# Side-chain requirements of a nanobody designed against a CopG family regulator

The target is a bacterial CopG family transcriptional regulator.

Target sequence: MGERKFKQSDYMSLQLMEIESFRMALSHQSEENVSFQDAVVLWIAQGYADEFRTQYMKNKGEAEPATA

Starting nanobody, numbered sequentially along the chain: QVQLVETGGGLVQPGGSLKLSCAASGSSFRPSIMGWYRQAPGKQRELVATMLGEAYKHSEDSVKGRFTISRDNAKNTVYLQMNSLKPEDTAVYYCNAIRVLFGQTEYWGQGTQVTVSS

Predicted complex (target, then binder):
């Protein structure tokens, strides 16, 4: 039976994994050790947090956030 | 599907300048880690510069102060401004992009030749 409601723990866990993958990719490309804290700052500054939320809600089949 | 196309290469004299462009096309060219790599004949491909947004840029020591990476998000284009070119900068230059949401996907362009010769 599929679950339709947003689960905060799944959301946080998946986003943290995406941020860590992002941190690793950036560290590898720059040949510098990018800290997780710096990666979070960059993640938010680039709009990835907002995009992640939008795509996560679409992937879970939840209704789009109410417009207006 | 993202496609990367590099342009702007050519023949230039030592001390000259070139500006490379990497135009991205496709439905999902969105916030990405962008990079420029180069490969000289008989050598391994090497990183030249990388960027994420405006705030994070990194260049290899051999090109620091001479090459600058930048982007124009309205045109989905990343640039490499190359100044004070030297013969050892002669190589094929490749644009690279890593898309970072819901799985990482890496894209490469076909490359553009830069030749620095007197």
């Amino acid at each position: 039976m599929g679950e339709r409601k947003f689960k905060q723990s799944d959301y946080m866990s998946l986003q943290l994994m995406e941020i860590e993958s992002f941190r690793m990719a950036l560290s590898h490309q720059s040949e510098e050790n990018v800290s997780f804290q710096d990666a979070v700052v960059l993640w938010i500054a680039q709009g990835y947090a907002d995009e992640f939320r939008t795509q996560y809600m679409k992937n879970k089949g939840e209704a789009e956030p109410a417009t207006a | 599907q993202v496609q990367l196309v590099e342009t702007g290469g050519g023949l230039v004299q030592p001390g000259g300048s070139l500006k490379l462009s990497c135009a991205a096309s496709g439905s999902s060219f969105r916030p990405s880690i962008m990079g420029w790599y180069r490969q000289a004949p008989g050598k391994q491909r090497e990183l030249v510069a990388t960027m994420l947004g405006e705030a994070y840029k990194h260049s290899e020591d051999s090109v620091k102060g001479r090459f600058t990476i930048s982007r124009d998000n309205a045109k989905n284009t990343v640039y490499l401004q190359m100044n004070s070119l030297k013969p050892e900068d002669t190589a094929v230059y490749y644009c690279n992009a890593i898309r970072v949401l819901f799985g990482q996907t890496e894209y490469w362009g076909q490359g553009t030749q830069v030749t620095v010769s007197s």

Every structure here is computed, and every statement about binding is inferred from those models rather than measured.

## The three loops against the target helices

The first candidate carries L52S in the binder's CDR2. No contacts can be assigned to the original leucine, because the starting design has no reliable placement on the target. The change is predicted to improve binding greatly. A defined complex appears, in which S52 lies against target F22 and L26 and hydrogen-bonds to target Q46. A small hydroxyl side chain plausibly suits this boundary between nonpolar and polar surface. The candidate becomes the template, the best design so far, on which further changes are made.

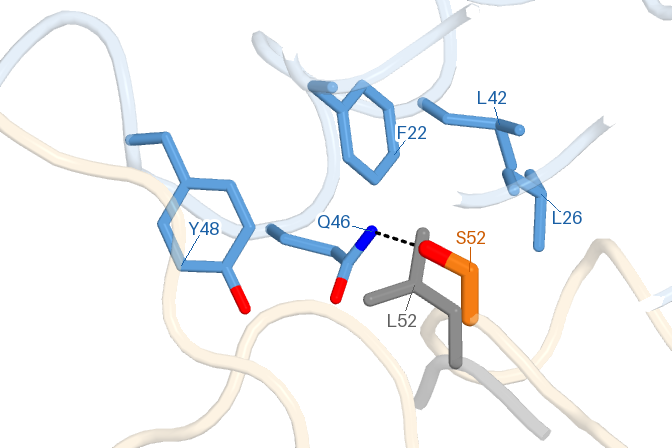
L52S beside target F22, L26 and Q46, with the old side chain in gray, the new one in orange and target residues in blue. In every panel, a dashed line is a polar contact in that particular model; a bond that most other predictions lack is treated as absent in the text.

In CDR3, F102W replaces a phenylalanine that rests on target F52, Q55 and Y56 while its backbone hydrogen-bonds to target E18. The candidate ranks lower and is set aside. Tryptophan keeps the same partners, and small gains and losses occur elsewhere, so the contacts do not explain the decline.

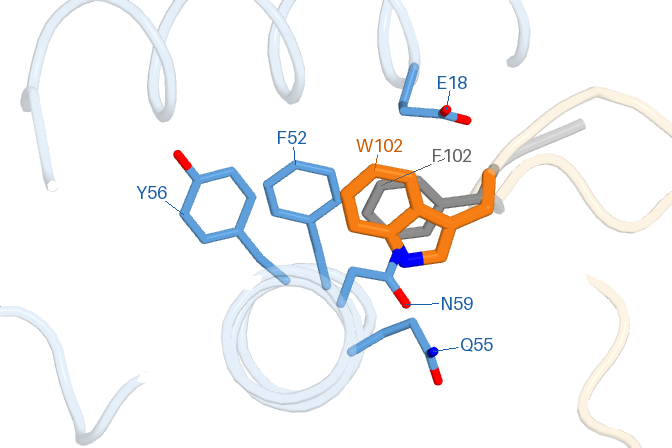
F102W among target E18, F52, Q55 and Y56.

S28L/P31L/S32L places three leucines in CDR1. In the template, S28 has no lasting contact, P31 and S32 make backbone hydrogen bonds to target Y48, and S32 also touches target F22 and Y48. Predicted binding improves, and this becomes the template. L28 now meets target E51, while L31 keeps its backbone bond and lies across target Q46, Y48 and E51. L32 makes no stable contact, and binder R30 loses a salt bridge to target E51. The added packing probably outweighs these losses, although no single change can be credited.

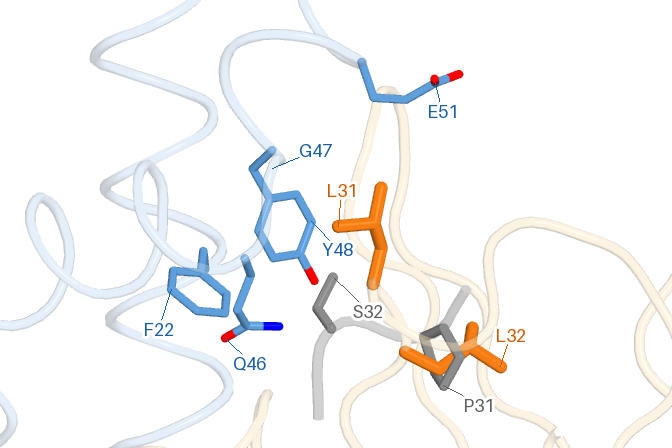
P31L and S32L near target F22, Q46, Y48 and E51.

G53A/Y56V/F102W spans CDR2 and CDR3. The G53 backbone bonds to target Q46. Binder Y56 covers target L26, V34 and L42 and hydrogen-bonds to target S30 and E32, while F102 now touches target L14 alongside its earlier partners. This candidate ranks far lower, and no dependable complex is modelled. F102W alone preserves the complex on the earlier template, which casts suspicion on the CDR2 changes without separating them.

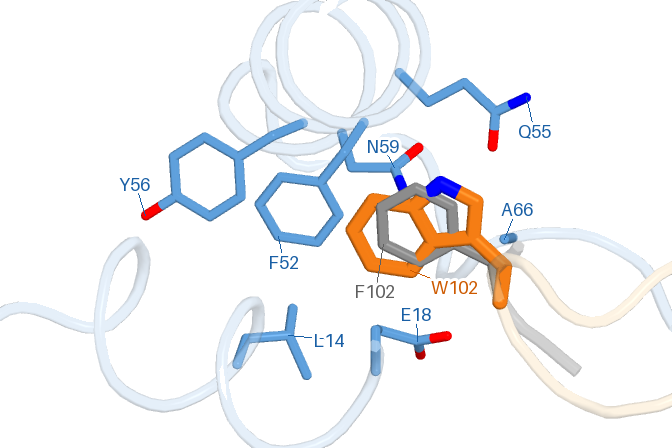
F102W with target L14, E18, F52, Q55 and Y56.

I33L/S52R/L101V alters the binder where it faces several aromatic residues. I33 contacts target F22 and L26, S52 touches target F22 and bonds to Q46, and L101 sits among target W43, Y48, E51 and F52. The combination is predicted to impair binding severely, leaving the binder without a settled position. Arginine in place of a small serine is the most drastic substitution, but the two subtler changes in shape may also contribute.

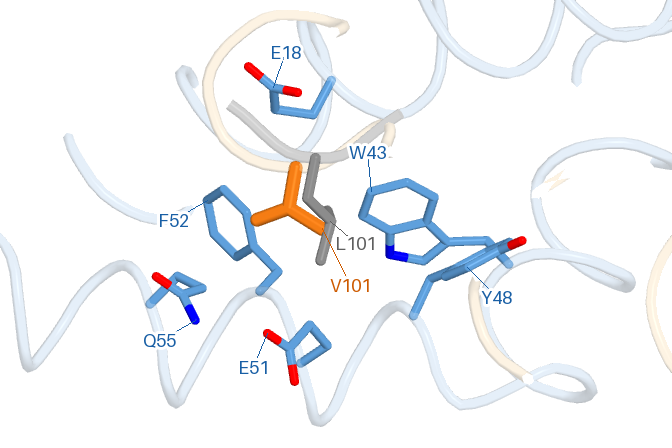
L101V among target W43, Y48, E51 and F52.

## CDR1 and the surface around target Y48

L28A/L31F/I98V changes the two leucines that meet target E51, together with a CDR3 isoleucine that only grazes target Q29. It ranks below the template. A28 loses contact, F31 lies against target G47, Y48 and E51 with its backbone bond intact, and V98 remains marginal. Binder S52 also parts from target F22. Lost packing may account for the decline, while the ring at position 31 is at least accommodated.

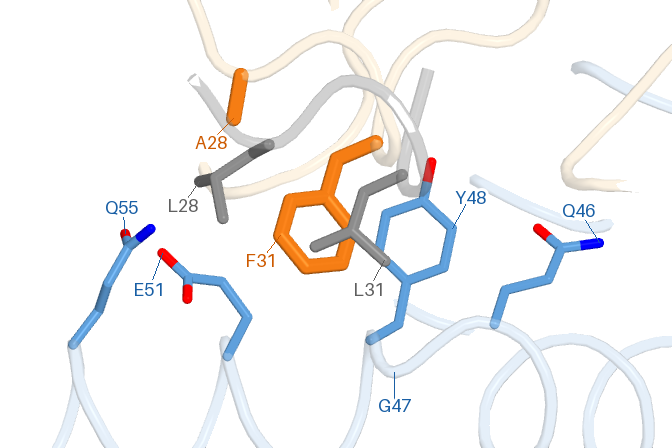
L31F and L28A beside target G47, Y48 and E51.

L31K changes only the leucine that spans target Q46, Y48 and E51. Predicted binding falls sharply, and the complex can no longer be modelled with confidence. Although lysine could in principle pair with target E51, this position seems better served by a nonpolar side chain: proline, leucine and phenylalanine all permit a defined complex.

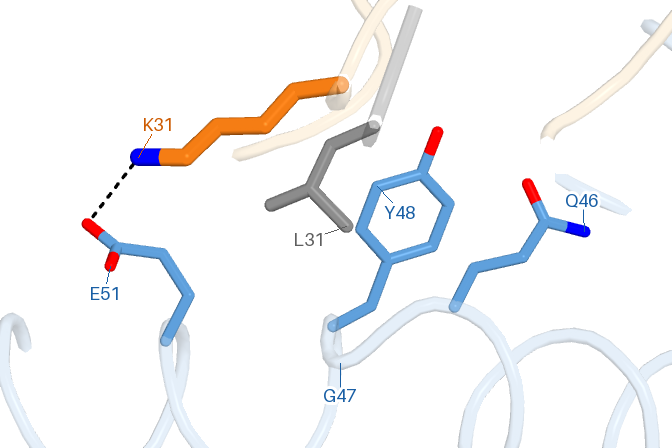
L31K near target Q46, Y48 and E51.

## CDR2 and the patch around target L26 and L42

Y56R replaces the binder tyrosine that covers target L26, V34 and L42 and bonds to target S30 and E32. The candidate ranks far below the template. Arginine forms a salt bridge with target E32 but retains only L42 of the hydrophobic patch, and binder E60 comes close to the like-charged target E31. The new ion pair apparently cannot repay the loss of the ring's packing.

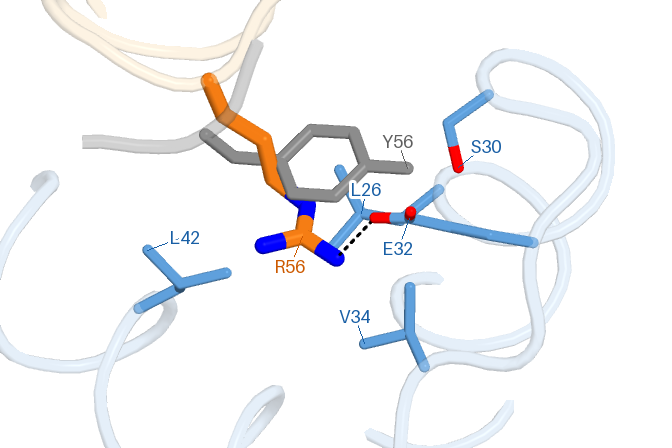
Y56R with target L26, E32, V34 and L42.

Y56F/H58R/L101T alters the same tyrosine along with H58, which touches and hydrogen-bonds to target S30 and E32, and L101 in its largely aromatic pocket. Together the changes are predicted to impair binding greatly. F56 still covers the hydrophobic patch, and R58 forms a salt bridge with target E32 but loses the bond to the S30 backbone. T101 keeps target W43 and Y48 while giving up E51 and F52. An underfilled pocket is a plausible cause, though this candidate cannot isolate it.

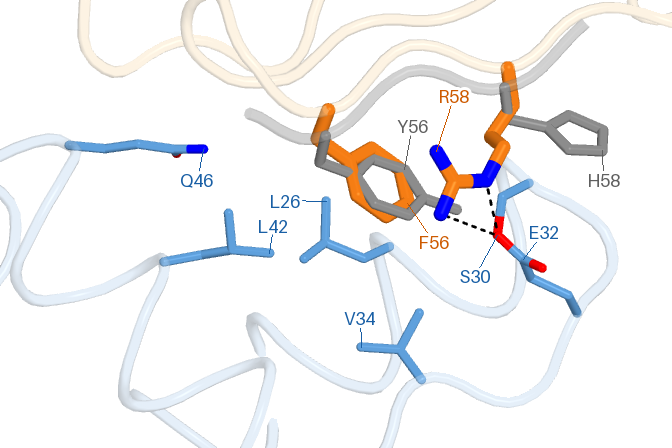
Y56F and H58R beside target L26, S30, E32 and V34.

## Target Q46 and the flanking contacts

T50L/S52R/G53D replaces three small CDR2 residues. T50 touches and hydrogen-bonds to target Q29, while S52 and the G53 backbone bond to target Q46. The result ranks far lower, with no trustworthy binding geometry. Added bulk and charge probably crowd a closely fitted loop, but any of the three could be responsible.

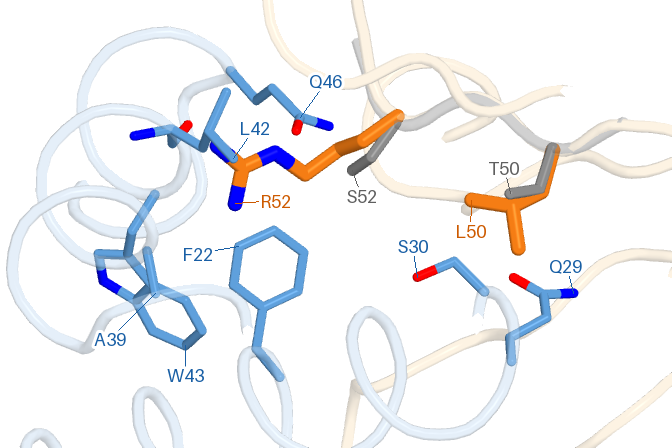
S52R and T50L, overlaid on the template's pose, near target F22, Q29 and Q46.

R30Y/Y56D/F102Y makes a change in each loop. R30 hydrogen-bonds to target Q46, binder Y56 covers the patch around target L26, and F102 rests on target L14, F52, Q55 and Y56. Predicted binding is greatly impaired, and no reliable complex emerges. Aspartate is a likely culprit, since it would bring a negative charge onto hydrophobic surface beside target E32, although its effect is not tested separately.

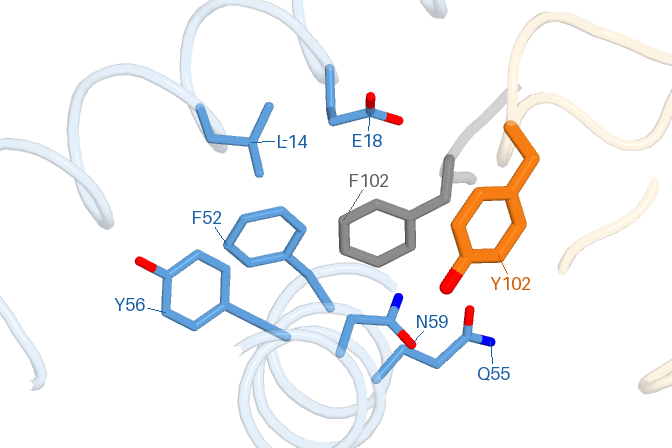
F102Y, overlaid on the template's pose, among target L14, F52, Q55 and Y56.

G53D alone replaces the glycine whose backbone bonds to target Q46. It ranks far lower, and the binder's placement becomes uncertain. Glycine may be favored because it allows a close approach, or because it adopts backbone angles that other residues resist. Either would fit the earlier candidates containing alanine or aspartate here.

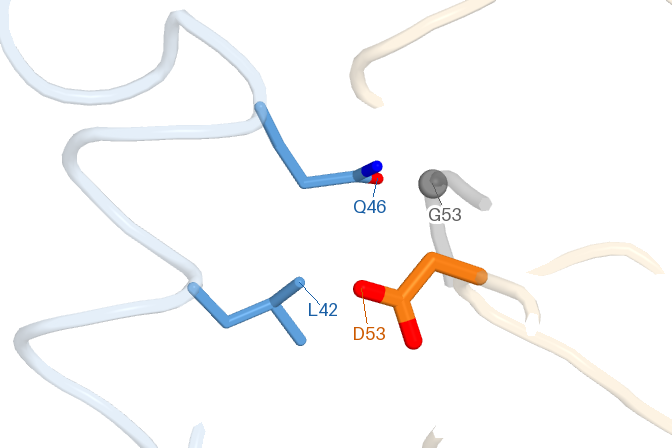
G53D beside target L42 and Q46.

S52I puts a branched, nonpolar side chain in place of the serine that touches target F22 and bonds to Q46. The change is predicted to impair binding. I52 reaches target F22, L26 and Y48, but the serine's hydrogen bond disappears, as does that between binder T50 and target Q29. Wider nonpolar contact seems to be worth less here than a compact polar fit.

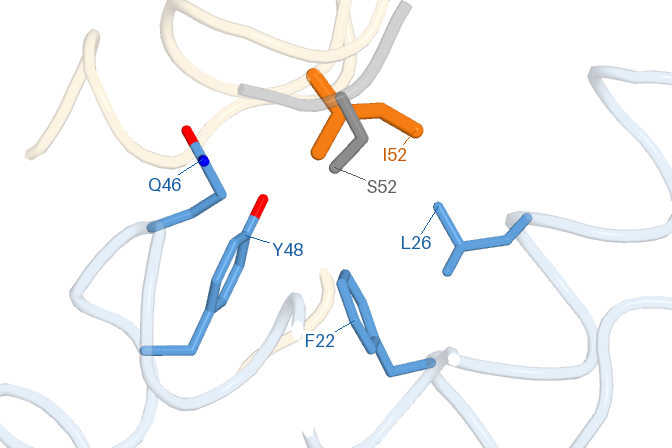
S52I among target F22, L26, Q46 and Y48.

L28S/A55G/Q104R involves L28, which lies on target E51, A55, which brushes target L42, and Q104, which bonds to the backbone of target S21. This candidate falls far down the ranking. The binder shifts on the target, and R104 forms a salt bridge with target E18, while S28 and G55 make no persistent contact. Binder L31 also leaves target Q46, and S52 leaves target F22. As with Y56R, a new salt bridge appears insufficient to offset lost packing.

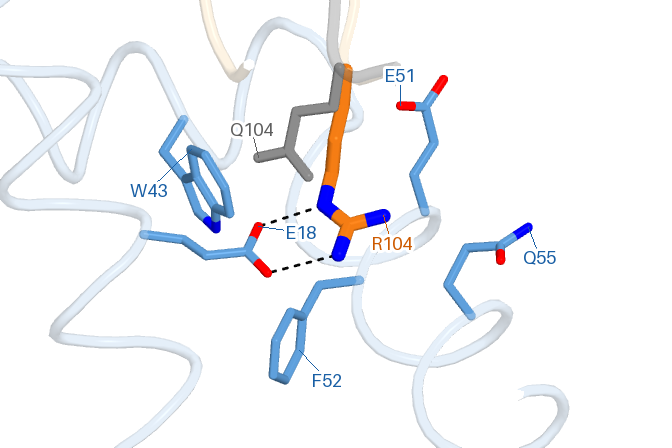
Q104R near target E18, W43 and F52, with the old binder overlaid on the new pose.

S52D introduces a carboxylate at the serine between target F22 and Q46. A large loss of binding is predicted, with no well-defined complex. Aspartate is short and can accept hydrogen bonds, so the likely difficulty is the cost of burying its charge beside nonpolar residues.

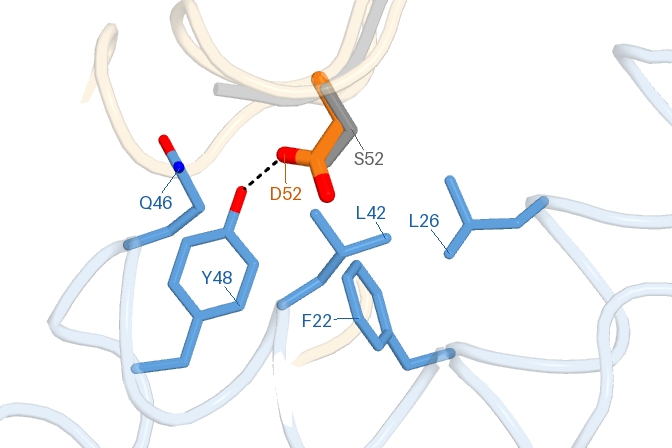
S52D near target F22, L26 and Q46.

I33L/S52A/F102Q reshapes the residue on target F22 and L26, removes the hydroxyl that bonds to target Q46, and replaces the ring lying against target F52 and Y56. It ranks far lower and cannot be placed reliably. Losing a hydrogen bond and an aromatic contact together could explain this, but I33L, which is never tested alone, may share the blame.

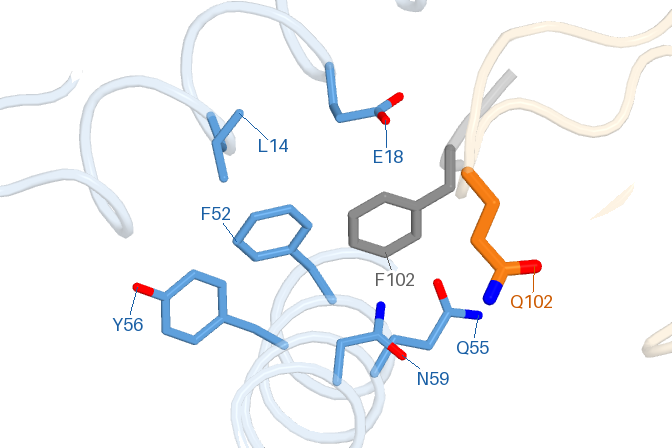
F102Q among target L14, F52, Q55 and Y56.

## Contacts near target S30 and S21

Y56F removes only the hydroxyl of the binder tyrosine that covers target L26, V34 and L42 and bonds to target S30 and E32. The change is predicted to improve binding, and the candidate becomes the template. F56 gives up both hydrogen bonds but keeps the whole patch and also rests on target S30. Nearby, the backbone bond to target Q46 passes from binder G53 to S52.

The ring therefore seems to be the useful part of this residue, perhaps because the hydroxyl's bonds do not repay its removal from water. The result also points to H58R, L101T or both as the source of the earlier decline with Y56F/H58R/L101T.

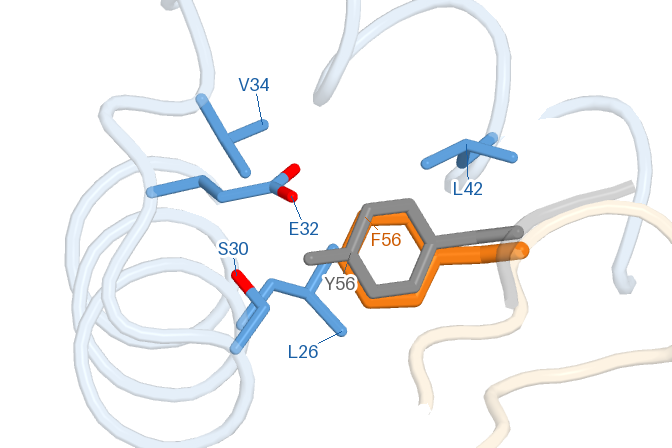
Y56F with target L26, S30, V34 and L42.

Q104R, made on this template, replaces a glutamine that hydrogen-bonds to both the backbone and the side chain of target S21. The ranking is essentially unchanged, and the template is retained. R104 finds no steady partner, which suggests that the glutamine's bonds contribute little. The decline with L28S/A55G/Q104R may thus owe more to its other two changes, although the templates differ.

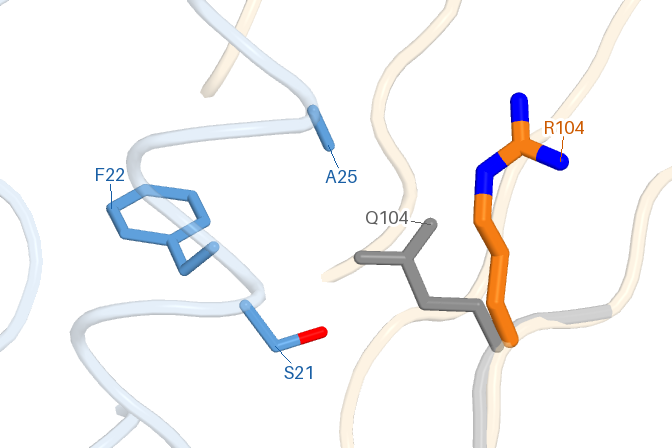
Q104R beside target S21, F22 and A25.

## The interface as a whole

The best design overall is the Y56F candidate, which carries S28L/P31L/S32L/L52S/Y56F relative to the start. It ranks far higher than the starting nanobody, and its interface is predicted with moderate confidence.

Final sequence: QVQLVETGGGLVQPGGSLKLSCAASGSLFRLLIMGWYRQAPGKQRELVATMSGEAFKHSEDSVKGRFTISRDNAKNTVYLQMNSLKPEDTAVYYCNAIRVLFGQTEYWGQGTQVTVSS

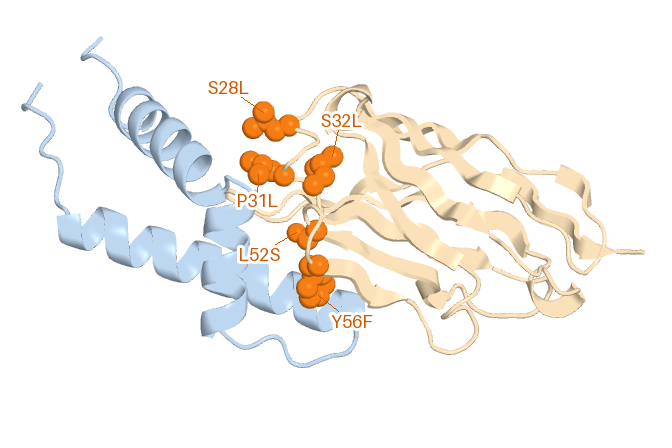
The whole final complex, with the target in pale blue, the binder in pale orange and the side chains that differ from the start as orange spheres.

The predictions favor a binder that covers the target's nonpolar patches while keeping small residues beside target Q46. The clearest evidence lies in CDR2: serine at 52 to hydrogen-bond to Q46, glycine at 53, and an aromatic ring at 56, preferably phenylalanine, over target L26, V34 and L42. In CDR1 they favor a nonpolar residue at 31 against target Y48, with leucines at 28 and 31 supported as part of a group of changes.

In CDR3, phenylalanine is preferred to tryptophan at 102, against target F52, Q55 and Y56. Binder L101 fills the pocket by target W43 and Y48, I33 covers target F22 and L26, and T50 and H58 meet target Q29 and S30, respectively. These four seem worth keeping, although they are only ever changed in combination. Position 104 appears more permissive.

The models disfavor the charged residues tried at binder positions 31, 52, 53 and 56, extra bulk at 52, and salt bridges gained at the expense of hydrophobic packing.